Fitting a minibinder to the helical face of a STAS domain

The surface this binder covered was mostly helical, a patch of leucines and alanines interspersed with glutamine, threonine and lysine, plus an isoleucine on a loop. It belonged to a STAS domain-containing protein from an unclassified Neptuniibacter. Every structure and outcome described here was computed, and none was confirmed by experiment.

Target sequence: MMDANSVLAMPEELSIANVTEWQQKLGNYLNSVDSVVLDGAQLSRVDTAALQLLTAFCLKAQNLQKSVEWKNPSDSLVKTACQLGLEKTLSLKND

The starting minibinder, 84 residues long: SLLRRLLLLFAKLMVVATDSKDKEEFERLKEELKQLLREIKKSGDKRYKDIIRSSISTLKFLFGDGGDEDVKEIEEILAEAIED

This is the structural model for those sequences.
């Protein structure tokens, strides 16, 4: 890892079971970078708590004028976001 | 489902609170949130309390003391819904 624009690797599961831990990790990461890059290669399971955390995180990043980009978003994450209409909010729409 | 509605309403409120700053829309969405939370409480399903607590913790951590007043209002509405 390297600079103020490091990549944060997301876990296989993000859910109510670990959301408090990831709240801290995402918040600390956000404060340490100029732009957000999330690596979703392993992230395949999310629940409502995870989606609320990701929503608030992405909006906080936007509020701080820090861009959000995903590397390797899983098909399941993209599909879930699209089914719920959250793909733009979560920066999972590449238009 | 009530959980899906909560997620979508939360997202809408957060966008209005942090981006558009449309006060009239924010007031309408706050009333919708209060109504939805009453429905959730009437349902008796305790799983929503953990999800609501997680949302409150997220807002406090990410938007804390330097936070947007509108985000703080969302947090307070959620906190009231889970008070004993």
């Amino acid at each position: 890892m390297m600079d103020a624009n490091s990549v944060l690797a997301m876990p296989e599961e993000l859910s109510i079971a670990n959301v408090t831990e990831w709240q801290q990790k995402l918040g600390n990461y956000l404060n340490s970078v100029d732009s957000v890059v999330l690596d979703g290669a392993q992230l395949s399971r999310v629940d409502t708590a995870a989606l609320q955390l990701l929503t608030a995180f992405c909006l906080k990043a936007q509020n701080l004028q820090k861009s959000v980009e995903w590397k390797n978003p899983s098909d399941s994450l993209v599909k879930t976001a699209c089914q719920l209409g959250l793909e733009k909010t979560l920066s999972l729409k590449n238009d | 489902s009530l959980l899906r509605r909560l997620l979508l309403l939360f997202a809408k409120l957060m966008v209005v609170a942090t981006d558009s700053k449309d006060k009239e829309e924010f007031e309408r969405l706050k009333e919708e949130l209060k109504q939805l939370l009453r429905e959730i409480k009437k349902s008796g399903d305790k799983r929503y309390k953990d999800i609501i607590r997680s949302s409150i913790s997220t807002l406090k951590f990410l938007f804390g003391d330097g936070g947007d007043e509108d985000v703080k209002e969302i947090e307070e509405i959620l906190a009231e819904a889970i008070e004993d």

The binder engaged through its first and third helices. On helix 1, R4 and L8 rested on target L84, L7 on target L51, Q52 and L86, and M14 and V15 on target L59. Helix 3 ran from target I16 past Q52 and Q23 to A56, F57 and K60. Each variant was made from the best design so far, the incumbent, and compared with it.

When L7->N + F10->M + A11->I was introduced on helix 1, the predicted complex was tighter. N7 exchanged leucine's greasy contacts for hydrogen bonds to target T48 and Q52 and packing against T48 and A49. I11 took over target L51, Q52 and L86, where alanine had hardly reached the surface, and M10 kept target Q52 but let go of A56. The pose shifted, bringing binder R4 and L8 onto target T48 and costing binder T58 its hydrogen bond to target Q23. Polar and nonpolar groups may each have found better partners, though no single mutation could be credited. This variant became the incumbent.

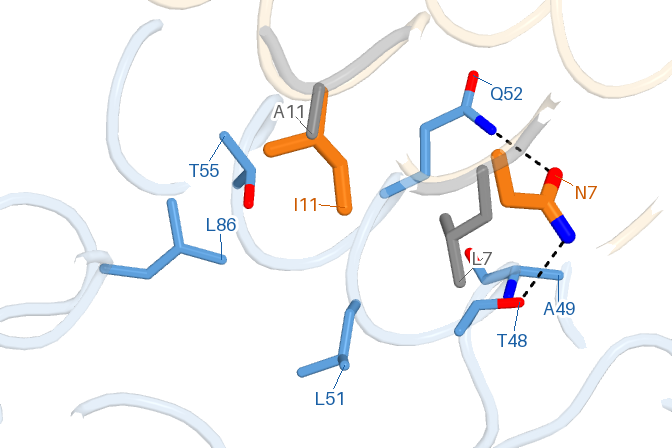
L7->N and A11->I near target T48, L51, Q52 and L86, with the old binder laid onto the new pose, old side chains gray, new ones orange and target residues blue. Only one of the repeated predictions is pictured each time, with dashes for its possible hydrogen bonds; the discussion ignores those that don't recur across predictions.

After M14->L, the binder showed about the same predicted affinity as the incumbent. On helix 1, methionine had stretched across target Q52, T55 and A56, whereas the shorter, branched leucine met only A56. The extra reach apparently counted for little, and M14 stayed.

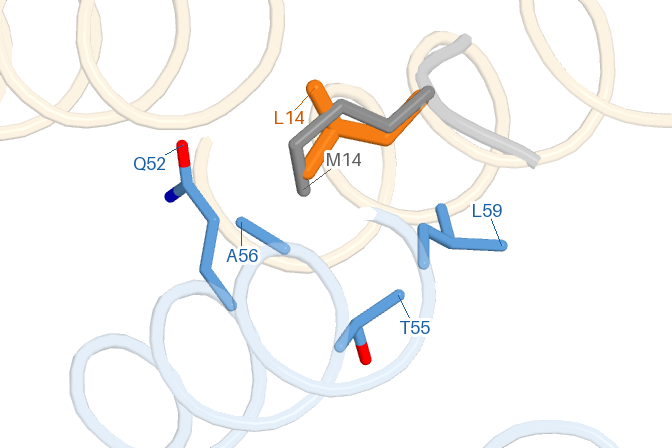
M14->L beside target Q52, T55, A56 and L59.

Once R4->Y + F61->S + L62->Y was made, modelled recognition of the target deteriorated. Y4 lay on target T48 as arginine had. On helix 3, F61 had covered target Q23, G27, A56, F57 and K60, but serine only brushed Q23. Y62 moved into that space, leaving target L59 and hydrogen bonding to the backbone of Q23 and G27. A ring supplied from next door may have been a poor substitute for having both positions filled, though the mutations were not separated.

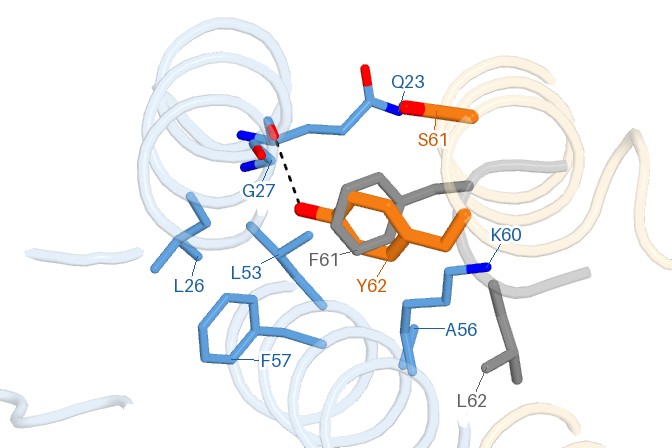
L62->Y and F61->S among target Q23, G27, A56, F57 and K60.

With I51->H, the computed association seemed to improve. This helix 3 position leaned on I16 in the target's loop both before and after, so the contacts did not explain the gain. Perhaps a flat, partly polar ring covered the target's isoleucine while tolerating nearby water better. H51 was carried forward in the new incumbent.

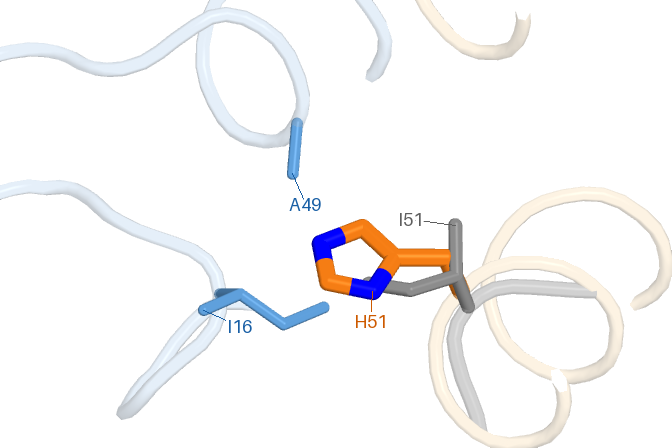
I51->H beside target I16 and A49.

R4->M + T18->H + R53->S was expected to leave affinity intact. M4 kept arginine's contact with target T48, and binder position 53 had no lasting target contact in either form. On helix 1, H18 held threonine's place on target L59 and added a hydrogen bond to N63, while binder D19 lost its bond to target Q62. It looked like an even trade, and the incumbent stood.

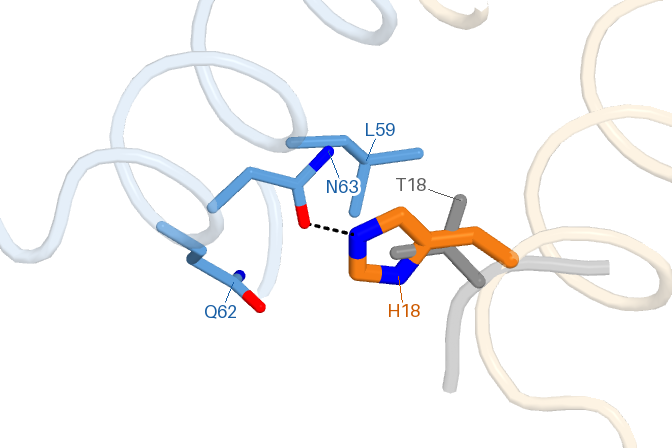
T18->H near target L59, Q62 and N63.

Predicted affinity for R4->L + D19->S + H51->V was compromised. L4 still met target T48, but S19 gave up aspartate's hydrogen bond to target Q62 and merely grazed L59. V51 scarcely reached target I16, which both isoleucine and histidine had covered. Shorter side chains at either site might have caused the loss.

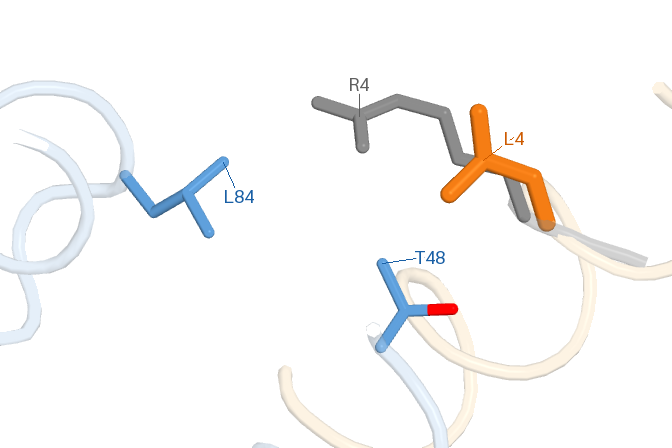
R4->L beside target T48 and L84.

When R4->N + L8->F + I11->R went into helix 1, the modelled complex was weaker. N4 nearly lost target T48, and F8 kept no reliable hold where leucine had met T48 and L84. R11 left target L51 to lie against Q52, T55 and L86, and binder N7 lost its hydrogen bond to target Q52. Burying a charge among leucines is usually costly, which made R11 a plausible, though unproven, cause.

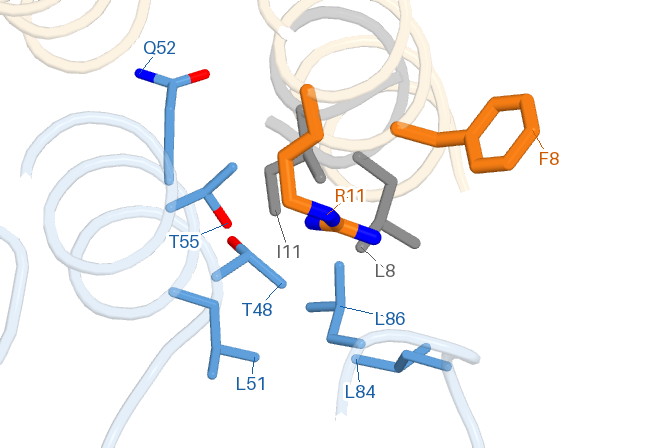
I11->R and L8->F near target T48, L51, Q52, L84 and L86.

After I11->W, the binder showed a large loss in predicted affinity. Isoleucine had nestled against target L51, Q52 and L86. Tryptophan kept L86 but traded the others for target T55 and L84. As the only mutation, it tied the loss to binder position 11, and suggested that the broad indole could not settle where the compact side chain had.

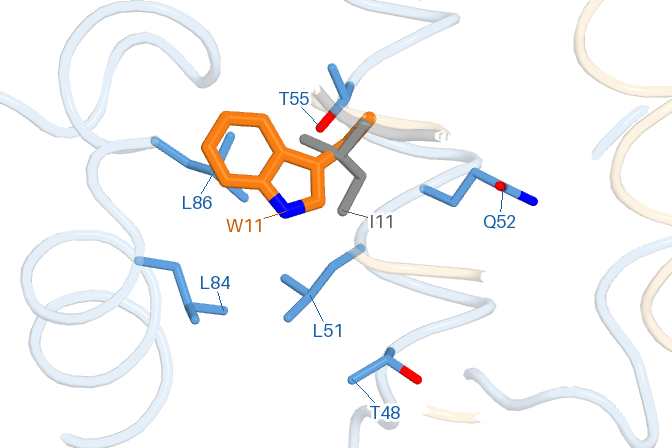
I11->W among target L51, Q52, T55, L84 and L86.

Once E76->A was made, computed recognition continued essentially unaltered. This position sat on the binder's helix 4, and neither glutamate nor alanine stayed in touch with the target. Removing the charge there brought no evident benefit, so E76 remained.

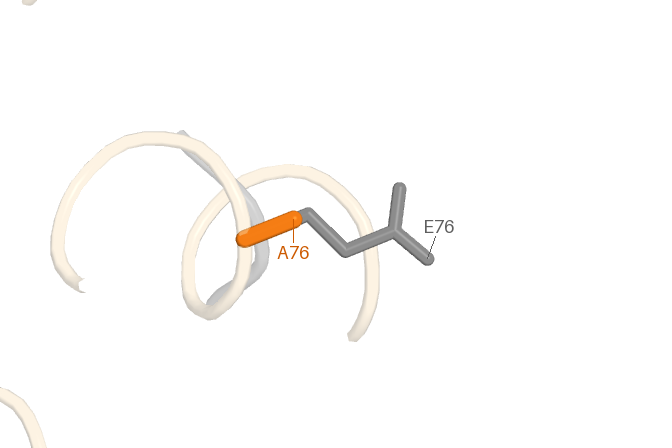
E76->A, with no target residue near enough to draw.

With I11->F, the predicted association seemed to deteriorate sharply. Phenylalanine retained isoleucine's partners, target L51, Q52 and L86, and added T55. However, binder R4 and L8 came off target T48, and binder N7 came off target A49. The ring may have propped the start of helix 1 away from the surface. As with tryptophan, extra bulk appeared to fit badly here.

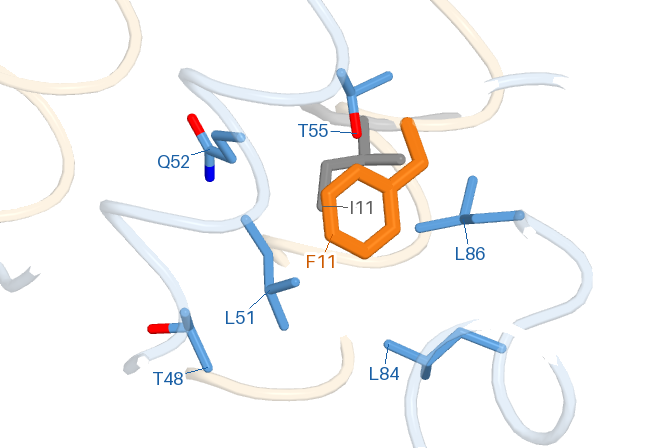
I11->F near target T48, L51, Q52, T55 and L86.

I11->L + S55->P + L62->Q was expected to lower affinity greatly. L11 met the same target residues as isoleucine. P55 lost serine's hydrogen bond to target Q52, and the binder's new Q62 kept target A56 and L59 but dropped K60. Binder R4 also left target T48. Proline lacks the backbone hydrogen that holds a helix together, so strain in helix 3 was a reasonable suspect, although that did not clear the other mutations.

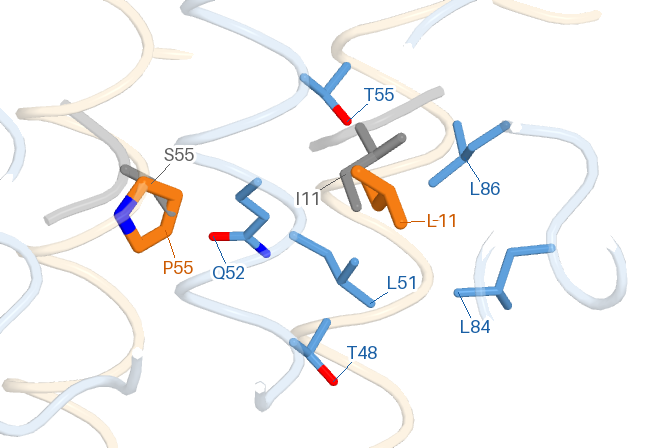
I11->L and S55->P near target L51, Q52, T55 and L86.

Computed affinity for R4->M + M10->D + S57->L was badly compromised. M4 stayed on target T48 and had been tolerated earlier. D10 only skimmed target Q52, on which methionine had rested, while L57 replaced serine's hydrogen bond to target Q23 with one through the backbone. Binder L62 also slipped off target A56. An unpaired charge near the interface, the missing hydroxyl, or both could have been responsible.

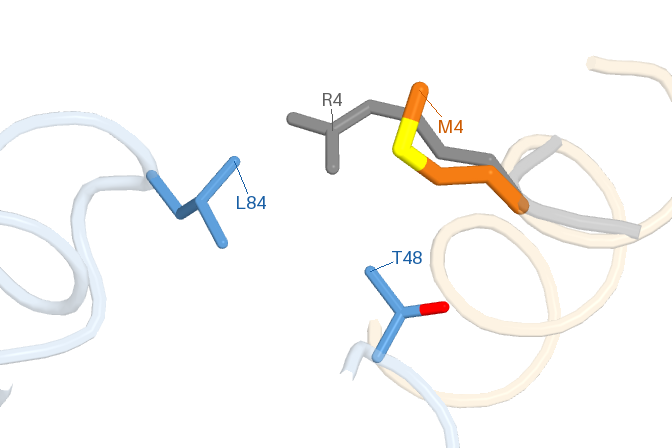
R4->M beside target T48 and L84.

When M14->K + F61->R + L62->W was introduced, the predicted complex was far weaker. The binder could not be placed reliably, so there were no new contacts to interpret. The original side chains had all gathered around target A56. Bringing positive charges and a bulky ring to that nonpolar spot, close to the target's own K60, plausibly spoiled the fit.

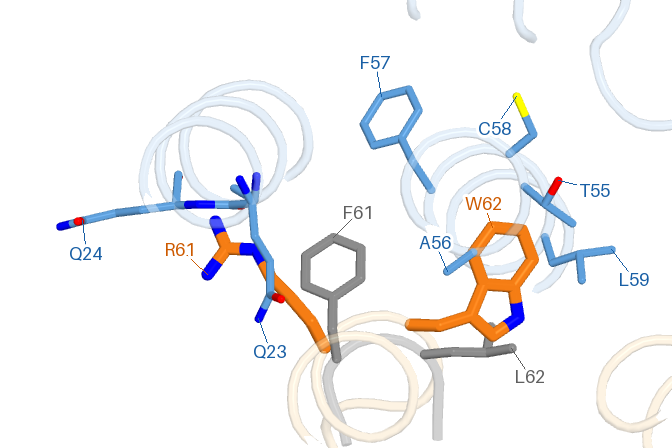
F61->R and L62->W laid onto the earlier design's pose, near target Q23, G27, A56, F57 and L59.

After T18->H + T58->N + F61->M, predicted affinity was on a par with the incumbent's. H18 hydrogen bonded to target N63 and the backbone of L59, and N58 added a hydrogen bond to target Q52, where threonine had only packed. M61 retained target Q23, A56 and F57 but not G27 or K60. Binder D19 and S57 lost their hydrogen bonds to the target. Gains and losses may have cancelled, with methionine doing part of the ring's nonpolar job. None of these mutations was kept.

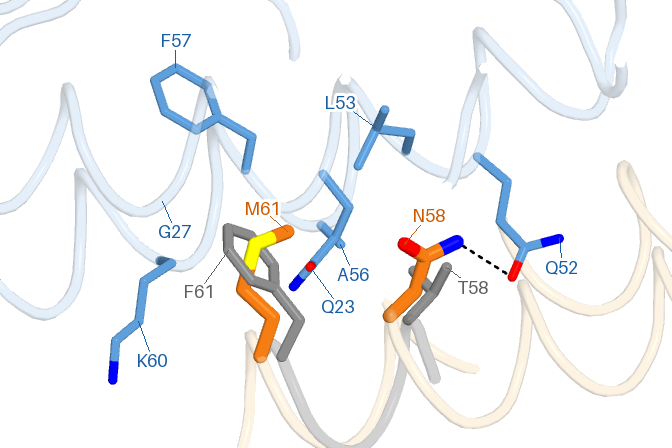
F61->M and T58->N among target Q23, Q52, A56, F57 and K60.

Once T18->H was made alone, modelled recognition stayed about level. Histidine again kept target L59 and bonded to N63, and again binder D19 lost its bond to target Q62. This pinned the exchange on H18 and suggested that a new hydrogen bond was worth little when it displaced a neighbour's. T18 stayed.

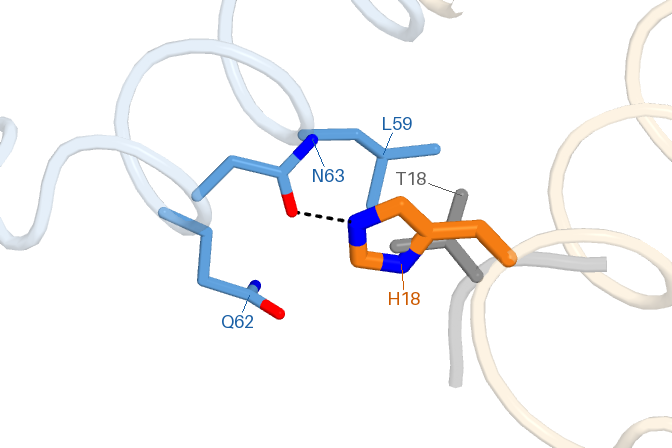
T18->H beside target L59, Q62 and N63.

With S55->H + F61->H + L62->I, the computed association seemed to deteriorate severely, and no trustworthy arrangement of the complex emerged. In the incumbent, S55 had bonded to target Q52, while F61 and L62 covered the area around target A56 and K60. Crowding at binder position 55, a more polar ring at 61 or different branching at 62 might each have contributed.

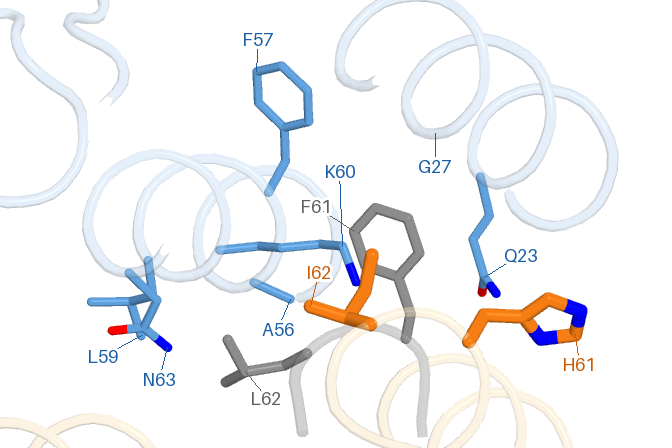
L62->I and F61->H laid onto the earlier design's pose, near target Q23, A56, F57, L59 and K60.

E69->P in the binder was expected to leave affinity much as it was. Neither residue made a persistent contact with the target from this helix 4 position. Any disturbance from the proline presumably stayed away from the interface, and the mutation was not adopted.

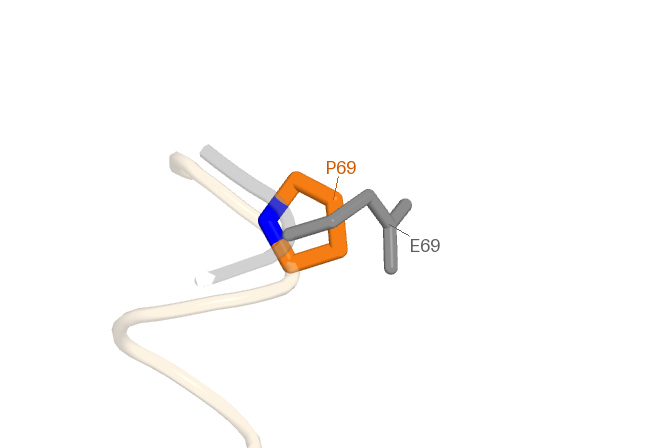
E69->P, with no target residue within drawing distance.

Predicted affinity for S55->A was essentially unaltered. Alanine gave up serine's hydrogen bond to target Q52 and hardly met that residue. The bond therefore seemed dispensable, and its loss alone was unlikely to explain the earlier variants with proline or histidine here. The incumbent kept S55.

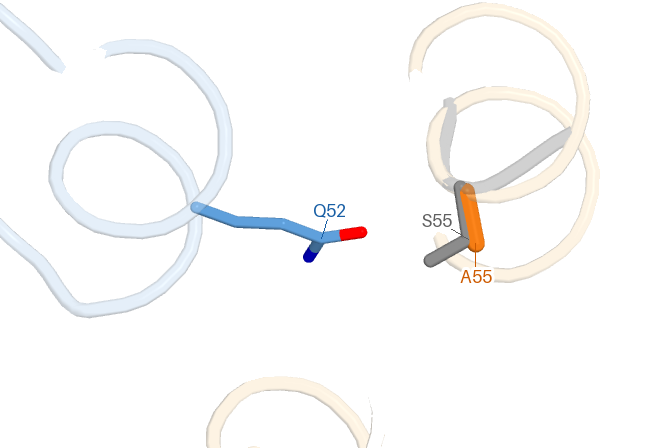
S55->A beside target Q52.

When M10->R + T18->D + F61->I was introduced, the modelled complex was much weaker, and its geometry was too uncertain to read. Charged residues had replaced the binder side chains lying on target Q52 and L59, and a branched one had replaced the flat ring over target G27 and F57. Any of these could have disrupted the packing.

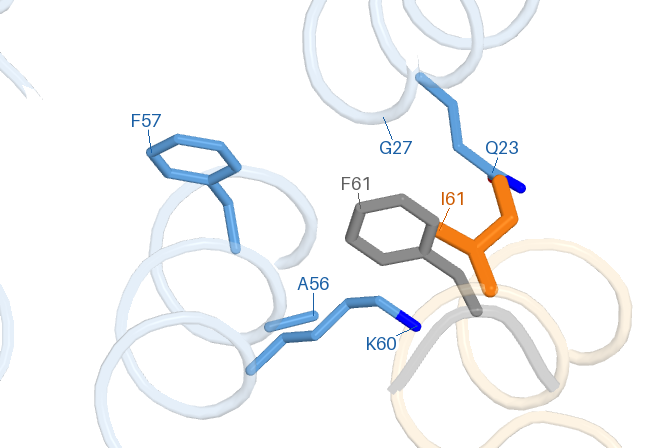
F61->I laid onto the earlier design's pose, near target Q23, G27, A56, F57 and K60.

The best design overall carried L7->N + F10->M + A11->I + I51->H. It was predicted to bind far better than the starting design, and its interface was modelled with confidence.

Final sequence: SLLRRLNLLMIKLMVVATDSKDKEEFERLKEELKQLLREIKKSGDKRYKDHIRSSISTLKFLFGDGGDEDVKEIEEILAEAIED

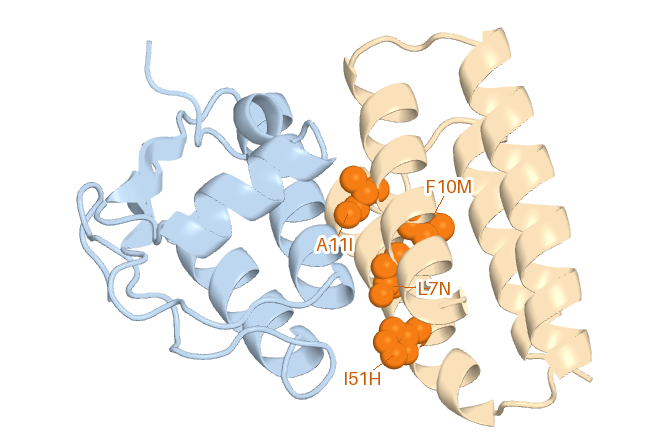
The final complex, with the target pale blue, the binder pale orange and the side chains that differ from the start shown as orange spheres.

On helix 1, the predictions favored a compact nonpolar side chain at binder position 11, with isoleucine against target L51, Q52 and L86. Phenylalanine and tryptophan each did great harm there, while leucine and arginine were never tried alone. The favored arrangement also placed a small polar residue, N7, at target T48 and Q52, and a flexible nonpolar one, M10, on target Q52. Binder position 14 accepted methionine or leucine, and position 18 threonine or histidine.

On helix 3, the predictions favored histidine at binder position 51 against target I16, a small residue at 55, and nonpolar cover from F61 and L62 around target A56. Methionine at binder position 61 was tolerated in combination, whereas variants with serine, arginine, histidine or isoleucine there all fell behind, always alongside other mutations. The helix 4 mutations offered no gain. The clearest thing to avoid was an aromatic ring at binder position 11, followed, less certainly, by new charges on the packed face, proline within helix 3, and side chains too short to reach their partners.